A proline in a β-strand, flanked by a valine and a tyrosine, is the landmark of this site on an adenylyltransferase/cytidyltransferase family protein from Myroides. The binder is an antibody Fv, with each chain numbered sequentially rather than by an antibody scheme.

Target sequence: MKTGITFIAFDHLHAGYISMLEEAKSQCDYLIVGLQTNPNNKKDYKVLTPKSLVERYIQLNACKYVDEIVPYITDQDLEDIMCSFNIDVRIIGEEYKGKNFTAKSYCLKKGIEIYYNKR

Starting antibody: VH: EVQLQESGPSLVKPSQTLSLTCSVTGDSIDEAYRNWIRKFPGNKLEYMGYIFAFDYTLYNPSLKSRISITRDTSKNQYYLQLNSVTTEDTATYYCARSESLGRFDYWGQGTTLTVSS VL: DVLMTQTPLSLPVSLGDQASISCRSSQSLVNSKGDNLLEWYLQKPGQSPKLLIYKASNRFSGVPDRFSGSGSGTDFTLKISRVEAEDLGVYYCFQSRHRPVTFGAGTKLELK

Predicted starting complex, target first:
């Protein structure tokens, strides 16, 4: 079983996000999605999120490509999640190709495949 | 004002289940990690685990077979159960709030629980 | 598990002394952003632990500036420039970089 993971912060699950999740699911047998629970409290990023966590969870849970949802708050939590699951592929947007991102070095050290989602 | 308060029995017999409650005021338990930490006689601290949004839990592997952390958001409370206790589980138990693993910014007063026959 | 070794375990002082407490981890506490995920807590007699320092050197809100943290990687130090009576108690280092998250055994700061 190939386990994939991707991390998102959104206020509405637009068709664009659903398309990205479909592509992410095509890279694995089981897709874990890290859901940022309170982006406004995240110190490293400025994110406006007027919708409740419950609404975002319901939208994401209704998506047929999502097998498991793991909540997180900070970049350290993201790294902890990467360590807590047996991950085979990390899915991240193609805009990060050639750039650094949270837990990239961990993926490289552990031999976790990095897949760059197309837009 | 965020406040946390532990409650439960002060004495439990060996082989029984320890059950404690953390009551939270001034904060919604949905919006932070809800942790349990204990201090043994001799002042050693041990992180036990947390519960978070959507009942997601994470436990110290040393306790994983015996520990359960649950919550009731309608009461703004979360709970610790520790099965099959021994005298080595005698400790002061704290509930604590954090926005990450670590950075425990609010703590309860602690409740001392003795495991003795 | 990451072992957190504190020295000394007991530190007798006179009020006004400078105090220094060491914490050594068995693994690096640096995350991918270069932050050291090391914290210091103080537990005064009859009280709950309180956060003093996070990310090795950042004072938590309301913590006096006589407390300073330093170090990186595996070696960390907490310094108190002038010990006051309210500073007495047990100091713990704590790491959140590796699971399970772990505390040091504590350093008791007490009067001579």

That proline is target P71, and heavy F52, A53, F54 and Y56 of CDR-H2 gather around it. Nearby, a target helix presents the acidic D77, E79 and D80 to polar and basic antibody residues. Every structure and outcome here comes from a predictive model, with no binding measured. Each step is compared with the reference, the best design so far, which is initially the starting antibody.

## Step 1: heavy 52

Changing heavy F to L at position 52 is predicted to diminish binding. The phenylalanine lies against target T37, P71, Y72 and I73, whereas the leucine variant cannot be placed reliably. Leucine is still hydrophobic but probably lacks the broad, flat face needed to cover this patch.

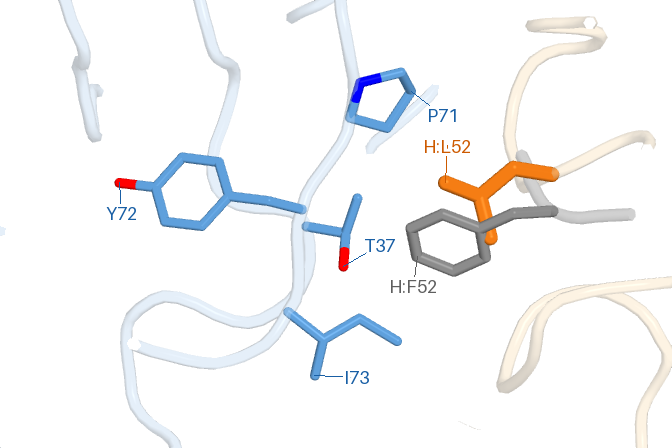
Heavy F to L at position 52, with the old side chain gray, the new one orange, and target T37, P71, Y72 and I73 blue. Each close-up shows one of several predicted models, with close polar atoms joined by dashes; the text follows the consensus of the predictions, so the two can differ.

## Step 2: heavy 52 and 99, light 32 and 54

Heavy F to L at position 52 and E to A at 99 join light S to T at 32 and Y to F at 54. The variant is predicted to bind more weakly, and its pose is uncertain. In the reference, light S32 hydrogen-bonds to target E79, while heavy E99 and light Y54 only graze the target. The leucine alone could account for the loss.

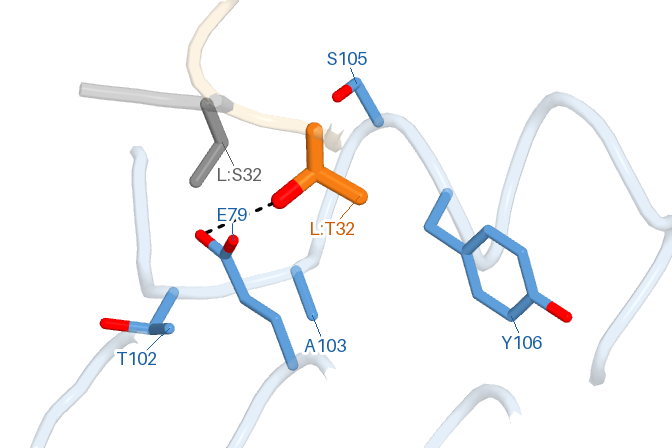
Light S to T at position 32, near target E79, S105 and Y106.

## Step 3: heavy 56

With heavy Y to N at position 56, the antibody is predicted to bind more weakly. The tyrosine rests on target V70 and P71; with asparagine, no dependable pose emerges. A short polar amide seems a poor partner for these nonpolar side chains.

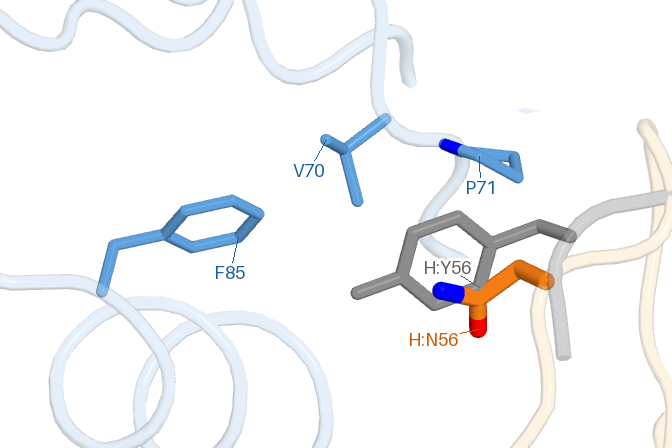
Heavy Y to N at position 56, beside target V70, P71 and F85.

## Step 4: heavy 33

Substituting heavy Y to N at position 33, in CDR-H1, leaves predicted binding about the same. The tyrosine leans on target I73 and D77 and hydrogen-bonds to D77, while asparagine makes no lasting contact. The salt bridge from light R97 to target E79 also disappears. The contacts do not explain why these losses cost so little. The reference keeps Y33.

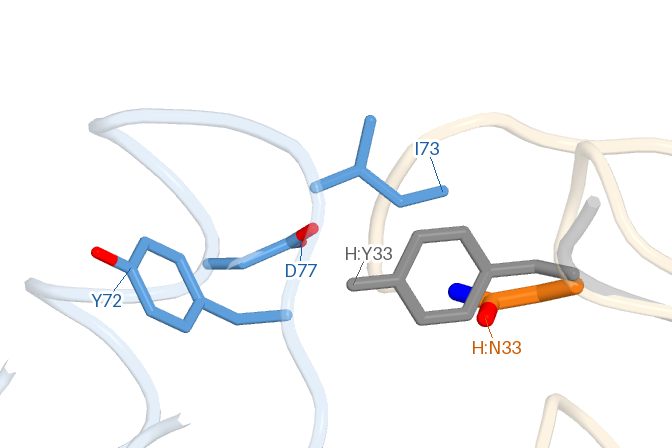
Heavy Y to N at position 33, near target Y72, I73 and D77.

## Step 5: heavy 52, light 97

Pairing heavy F to L at position 52 with light R to S at 97 is predicted to diminish binding. Serine cannot reproduce the arginine's salt bridge to target E79, and the model settles on no clear arrangement. Since the leucine is unfavorable by itself, the value of that bridge remains open.

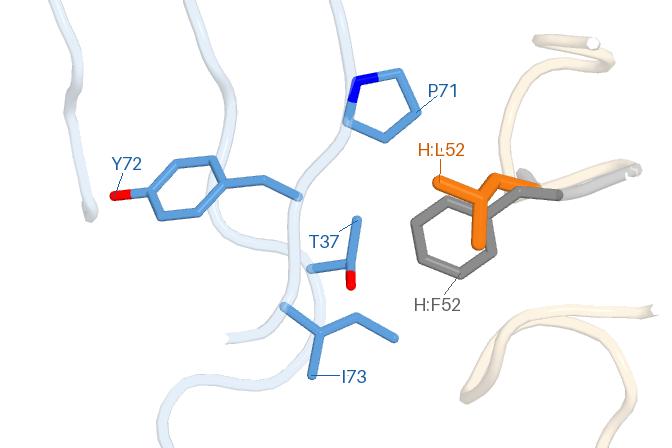
Heavy F to L at position 52, against target T37, P71, Y72 and I73.

## Step 6: heavy 54

The variant with heavy F to L at position 54 is predicted to bind more weakly. The original ring spans target L53 and Y57 on a helix and P71 on the strand. Leucine yields no trustworthy pose, perhaps because it is too small to bridge the two.

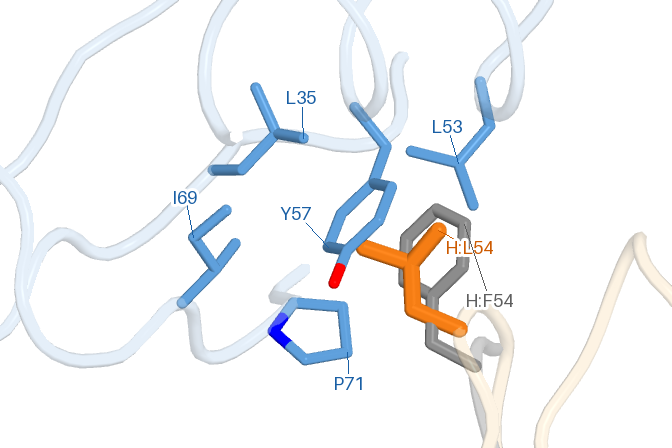
Heavy F to L at position 54, among target L53, Y57 and P71.

## Step 7: heavy 56

Heavy Y to I at position 56 is predicted to diminish binding. Isoleucine should suit target V70 and P71 chemically, yet the docking becomes uncertain. Hydrophobicity alone appears insufficient, and a ring's reach and flatness may matter.

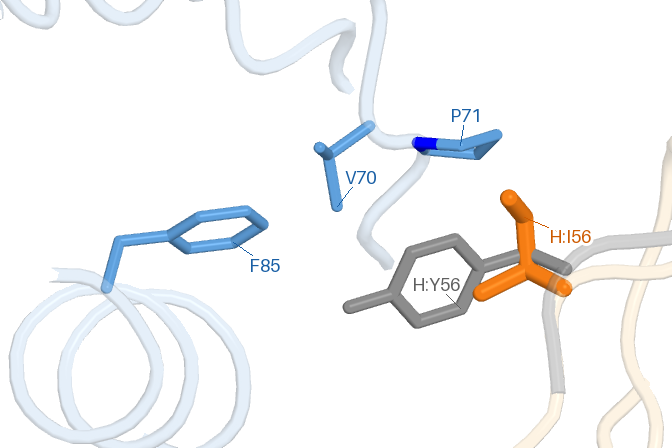
Heavy Y to I at position 56, beside target V70, P71 and F85.

## Step 8: heavy 56 and 101

Combining heavy Y to L at position 56 with L to P at 101 gives an antibody predicted to bind more weakly, with no reliable placement. The ring on target V70 and P71 is gone, as is the CDR-H3 leucine that meets target D80. Proline also constrains the loop and removes a backbone NH, so either substitution could be responsible.

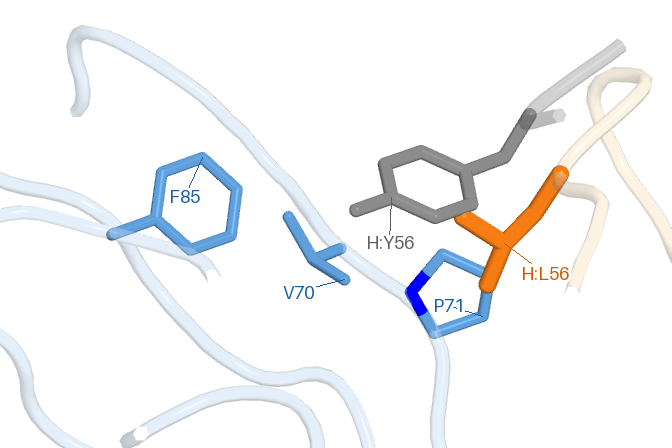
Heavy Y to L at position 56, near target V70, P71 and F85.

## Step 9: heavy 33 and 54, light 33 and 96

This step makes heavy Y to M at position 33 and F to I at 54, plus light K to Y at 33 and S to Q at 96. The set is predicted to diminish binding and leaves the pose unresolved. It removes the hydroxyl bonded to target D77, the ring against target L53, Y57 and P71, and the lysine paired with target D75; light S96 only skims target Q76. The result echoes step 6 without isolating position 54.

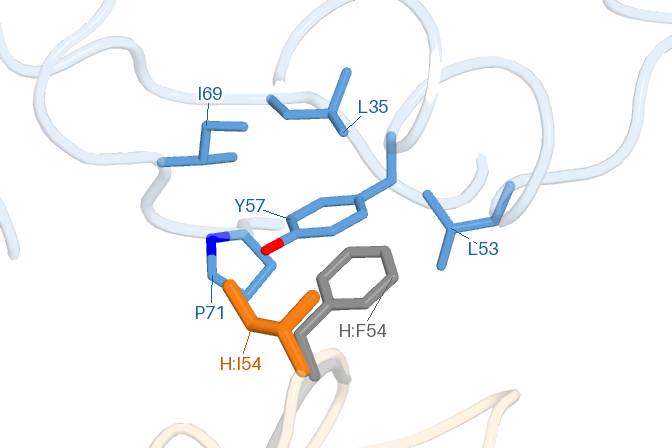
Heavy F to I at position 54, overlaid on the earlier design's pose with target L53, Y57 and P71.

## Step 10: heavy 30, 52 and 56, light 96

Heavy D to E at position 30, F to L at 52 and Y to F at 56 accompany light S to L at 96. The antibody is predicted to bind more weakly and cannot be positioned with confidence. Heavy D30 and light S96 have little or no contact to lose, while heavy 52 and 56 both adjoin target P71. The familiar leucine could mask any effect of the other substitutions.

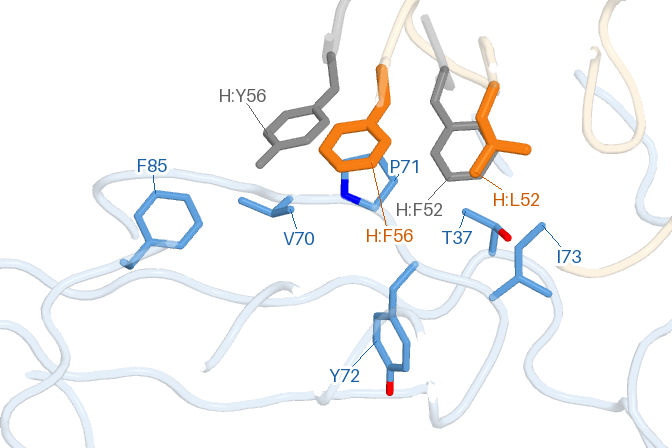
Heavy Y to F at position 56 and F to L at 52, around target V70, P71, Y72 and I73.

## Step 11: heavy 56

On its own, heavy Y to F at position 56 is predicted to boost binding greatly, and it enters the reference. The ring stays on target V70 and P71 and now reaches F85. Heavy L58 gains contact with target S84, while light R99 stops packing against D80.

Removing the hydroxyl plausibly lets the ring settle into nonpolar surroundings without burying a polar group. Asparagine and isoleucine, unlike phenylalanine, sacrifice the ring itself. Step 10 shows how a favorable substitution can be hidden in a group.

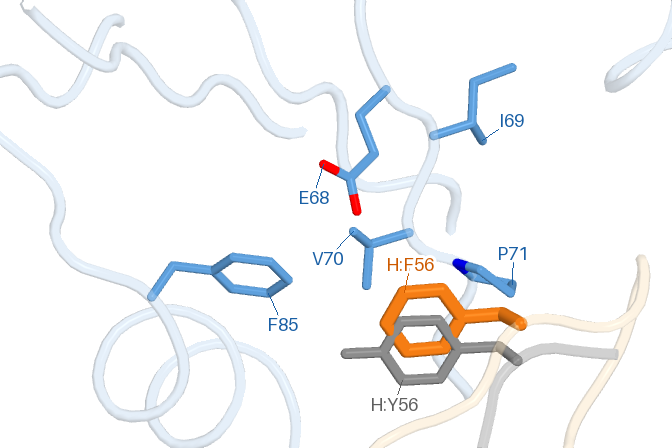
Heavy Y to F at position 56, with target V70, P71 and F85.

## Step 12: heavy 99 and 101

With heavy E to V at position 99 and L to M at 101, the design is predicted to bind more tightly and becomes the reference. Position 99 only brushes target I73 and T74, and now D77. Methionine keeps the backbone hydrogen bond to D77 and the packing on D80, though packing on D77 fades, as does light R99's on target S84. The contacts offer no clear explanation. Removing a negative charge near an acidic helix may help, but neither substitution is tested alone.

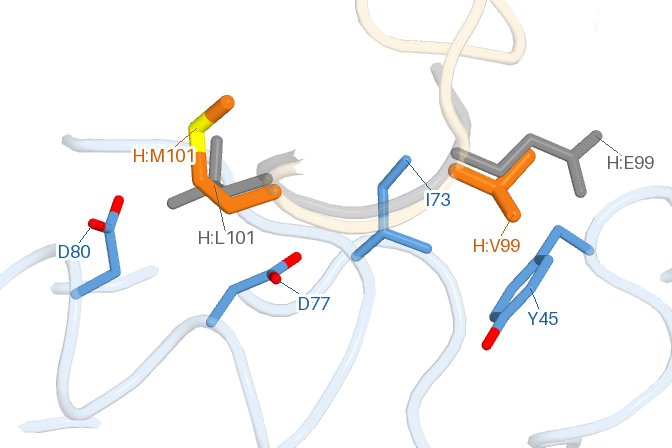
Heavy L to M at position 101 and E to V at 99, near target I73, D77 and D80.

## Step 13: heavy 53 and 58, light 33 and 96

Heavy A to K at position 53 and L to R at 58, together with light K to N at 33 and S to G at 96, are predicted to boost binding. All four carry forward. The long lysine reaches target T37 and L53, where alanine met P71. The arginine replaces simple packing on target S84 with a hydrogen bond and forms a salt bridge to D80.

That charge pairing is an appealing explanation, although credit belongs to the group. Both light positions are marginal before and after. Heavy F56 loses touch with target F85, so that contact seems dispensable.

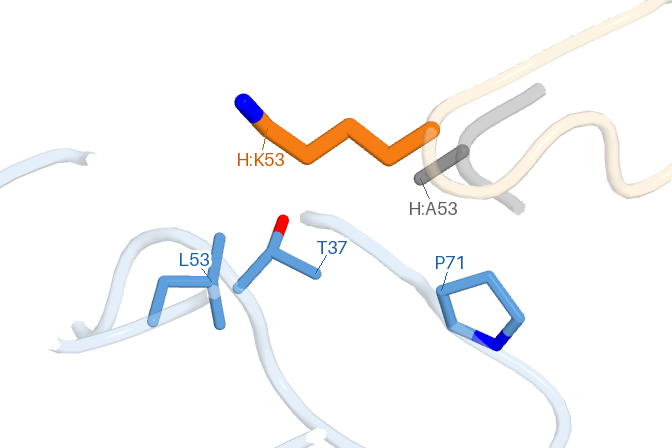
Heavy A to K at position 53, with target T37, L53 and P71.

## Step 14: heavy 52, 58 and 99, light 96

Here heavy F to A at position 52, R to G at 58 and V to I at 99 join light G to F at 96. The variant is predicted to bind far more weakly, with no credible pose. It strips away both the ring covering target T37 and P71 to I73 and the arginine engaging D80 and S84. These are the likeliest causes, though added bulk at the other positions could contribute.

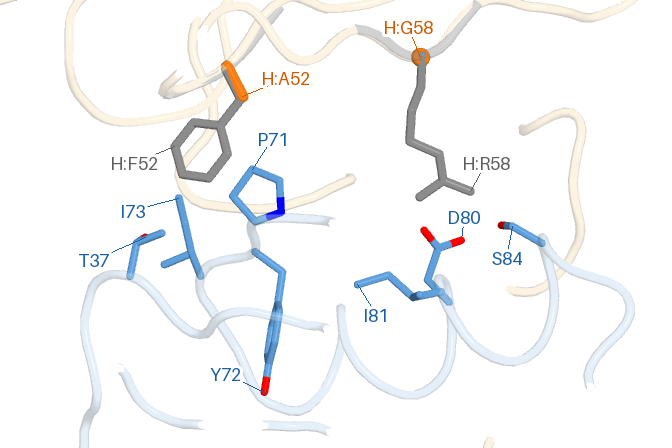
Heavy F to A at position 52 and R to G at 58, overlaid on the earlier design's pose with target P71, Y72, D80 and S84.

## Step 15: heavy 102

Changing heavy G to S at position 102 is predicted to boost binding, and the reference adopts it. Glycine has no stable contact, whereas serine hydrogen-bonds to target Q76 as heavy S100 gives up its own bond there. Heavy M101 gains packing on target I81, and light R99 regains it on D80. Because one hydrogen bond replaces another, the benefit may lie in a better-seated CDR-H3.

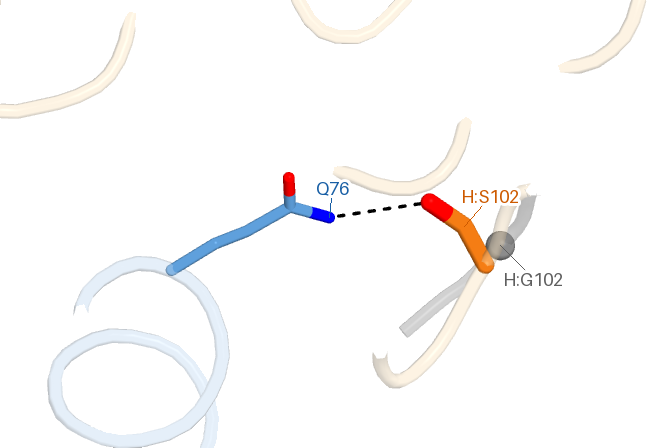
Heavy G to S at position 102, beside target Q76.

## Step 16: heavy 52, 53, 56 and 99

The heavy substitutions F to A at position 52, K to A at 53, F to Y at 56 and V to G at 99 give a design predicted to bind more weakly. A52 now only grazes target P71, and A53 scarcely reaches T37, L53 and P71. Y56 still rests on V70 and P71 but restores the hydroxyl disfavored in step 11, while position 99 stays peripheral. Thinner packing probably contributes, and the reference stands.

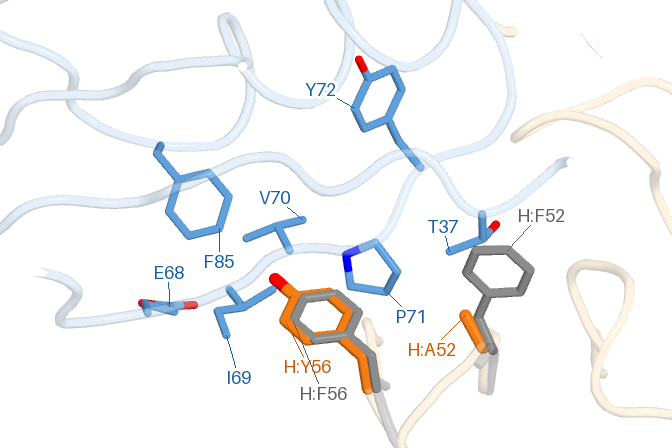
Heavy F to Y at position 56 and F to A at 52, around target T37, V70, P71 and Y72.

## What the target wants

The best design is that of step 15, which accumulates the substitutions of steps 11, 12, 13 and 15. It is predicted to bind far more tightly than the starting antibody, with a confidently modelled interface.

Final antibody: VH: EVQLQESGPSLVKPSQTLSLTCSVTGDSIDEAYRNWIRKFPGNKLEYMGYIFKFDFTRYNPSLKSRISITRDTSKNQYYLQLNSVTTEDTATYYCARSVSMSRFDYWGQGTTLTVSS VL: DVLMTQTPLSLPVSLGDQASISCRSSQSLVNSNGDNLLEWYLQKPGQSPKLLIYKASNRFSGVPDRFSGSGSGTDFTLKISRVEAEDLGVYYCFQGRHRPVTFGAGTKLELK

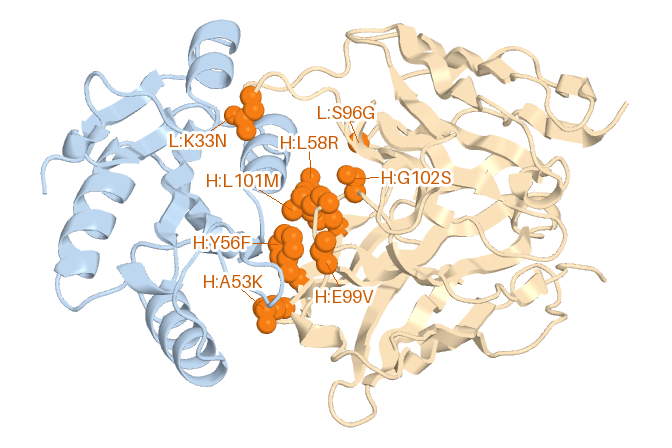
The final complex, with the target pale blue, the antibody pale orange and side chains that differ from the start as orange spheres.

Above all, the predictions favor aromatic rings around target P71: heavy F52 over T37, Y72 and I73, heavy F54 toward L53, V54 and Y57, and heavy F56 on V70. At 56, phenylalanine is preferred to tyrosine.

Along the acidic helix, they favor positive charges and hydrogen-bond donors. Heavy R58 and light R99 pair with target D80, and light R97 and S32 engage E79. Heavy S100 and the M101 backbone bond to D77, as does heavy Y33, though it appears replaceable. Heavy S102 and R103 bond to Q76. Of these, only S102 has a benefit shown in isolation; heavy K53, R58, V99 and M101 are supported only within groups.

The main thing to avoid, by these predictions, is trading a ring at heavy 52, 54 or 56 for a smaller side chain, even a hydrophobic one.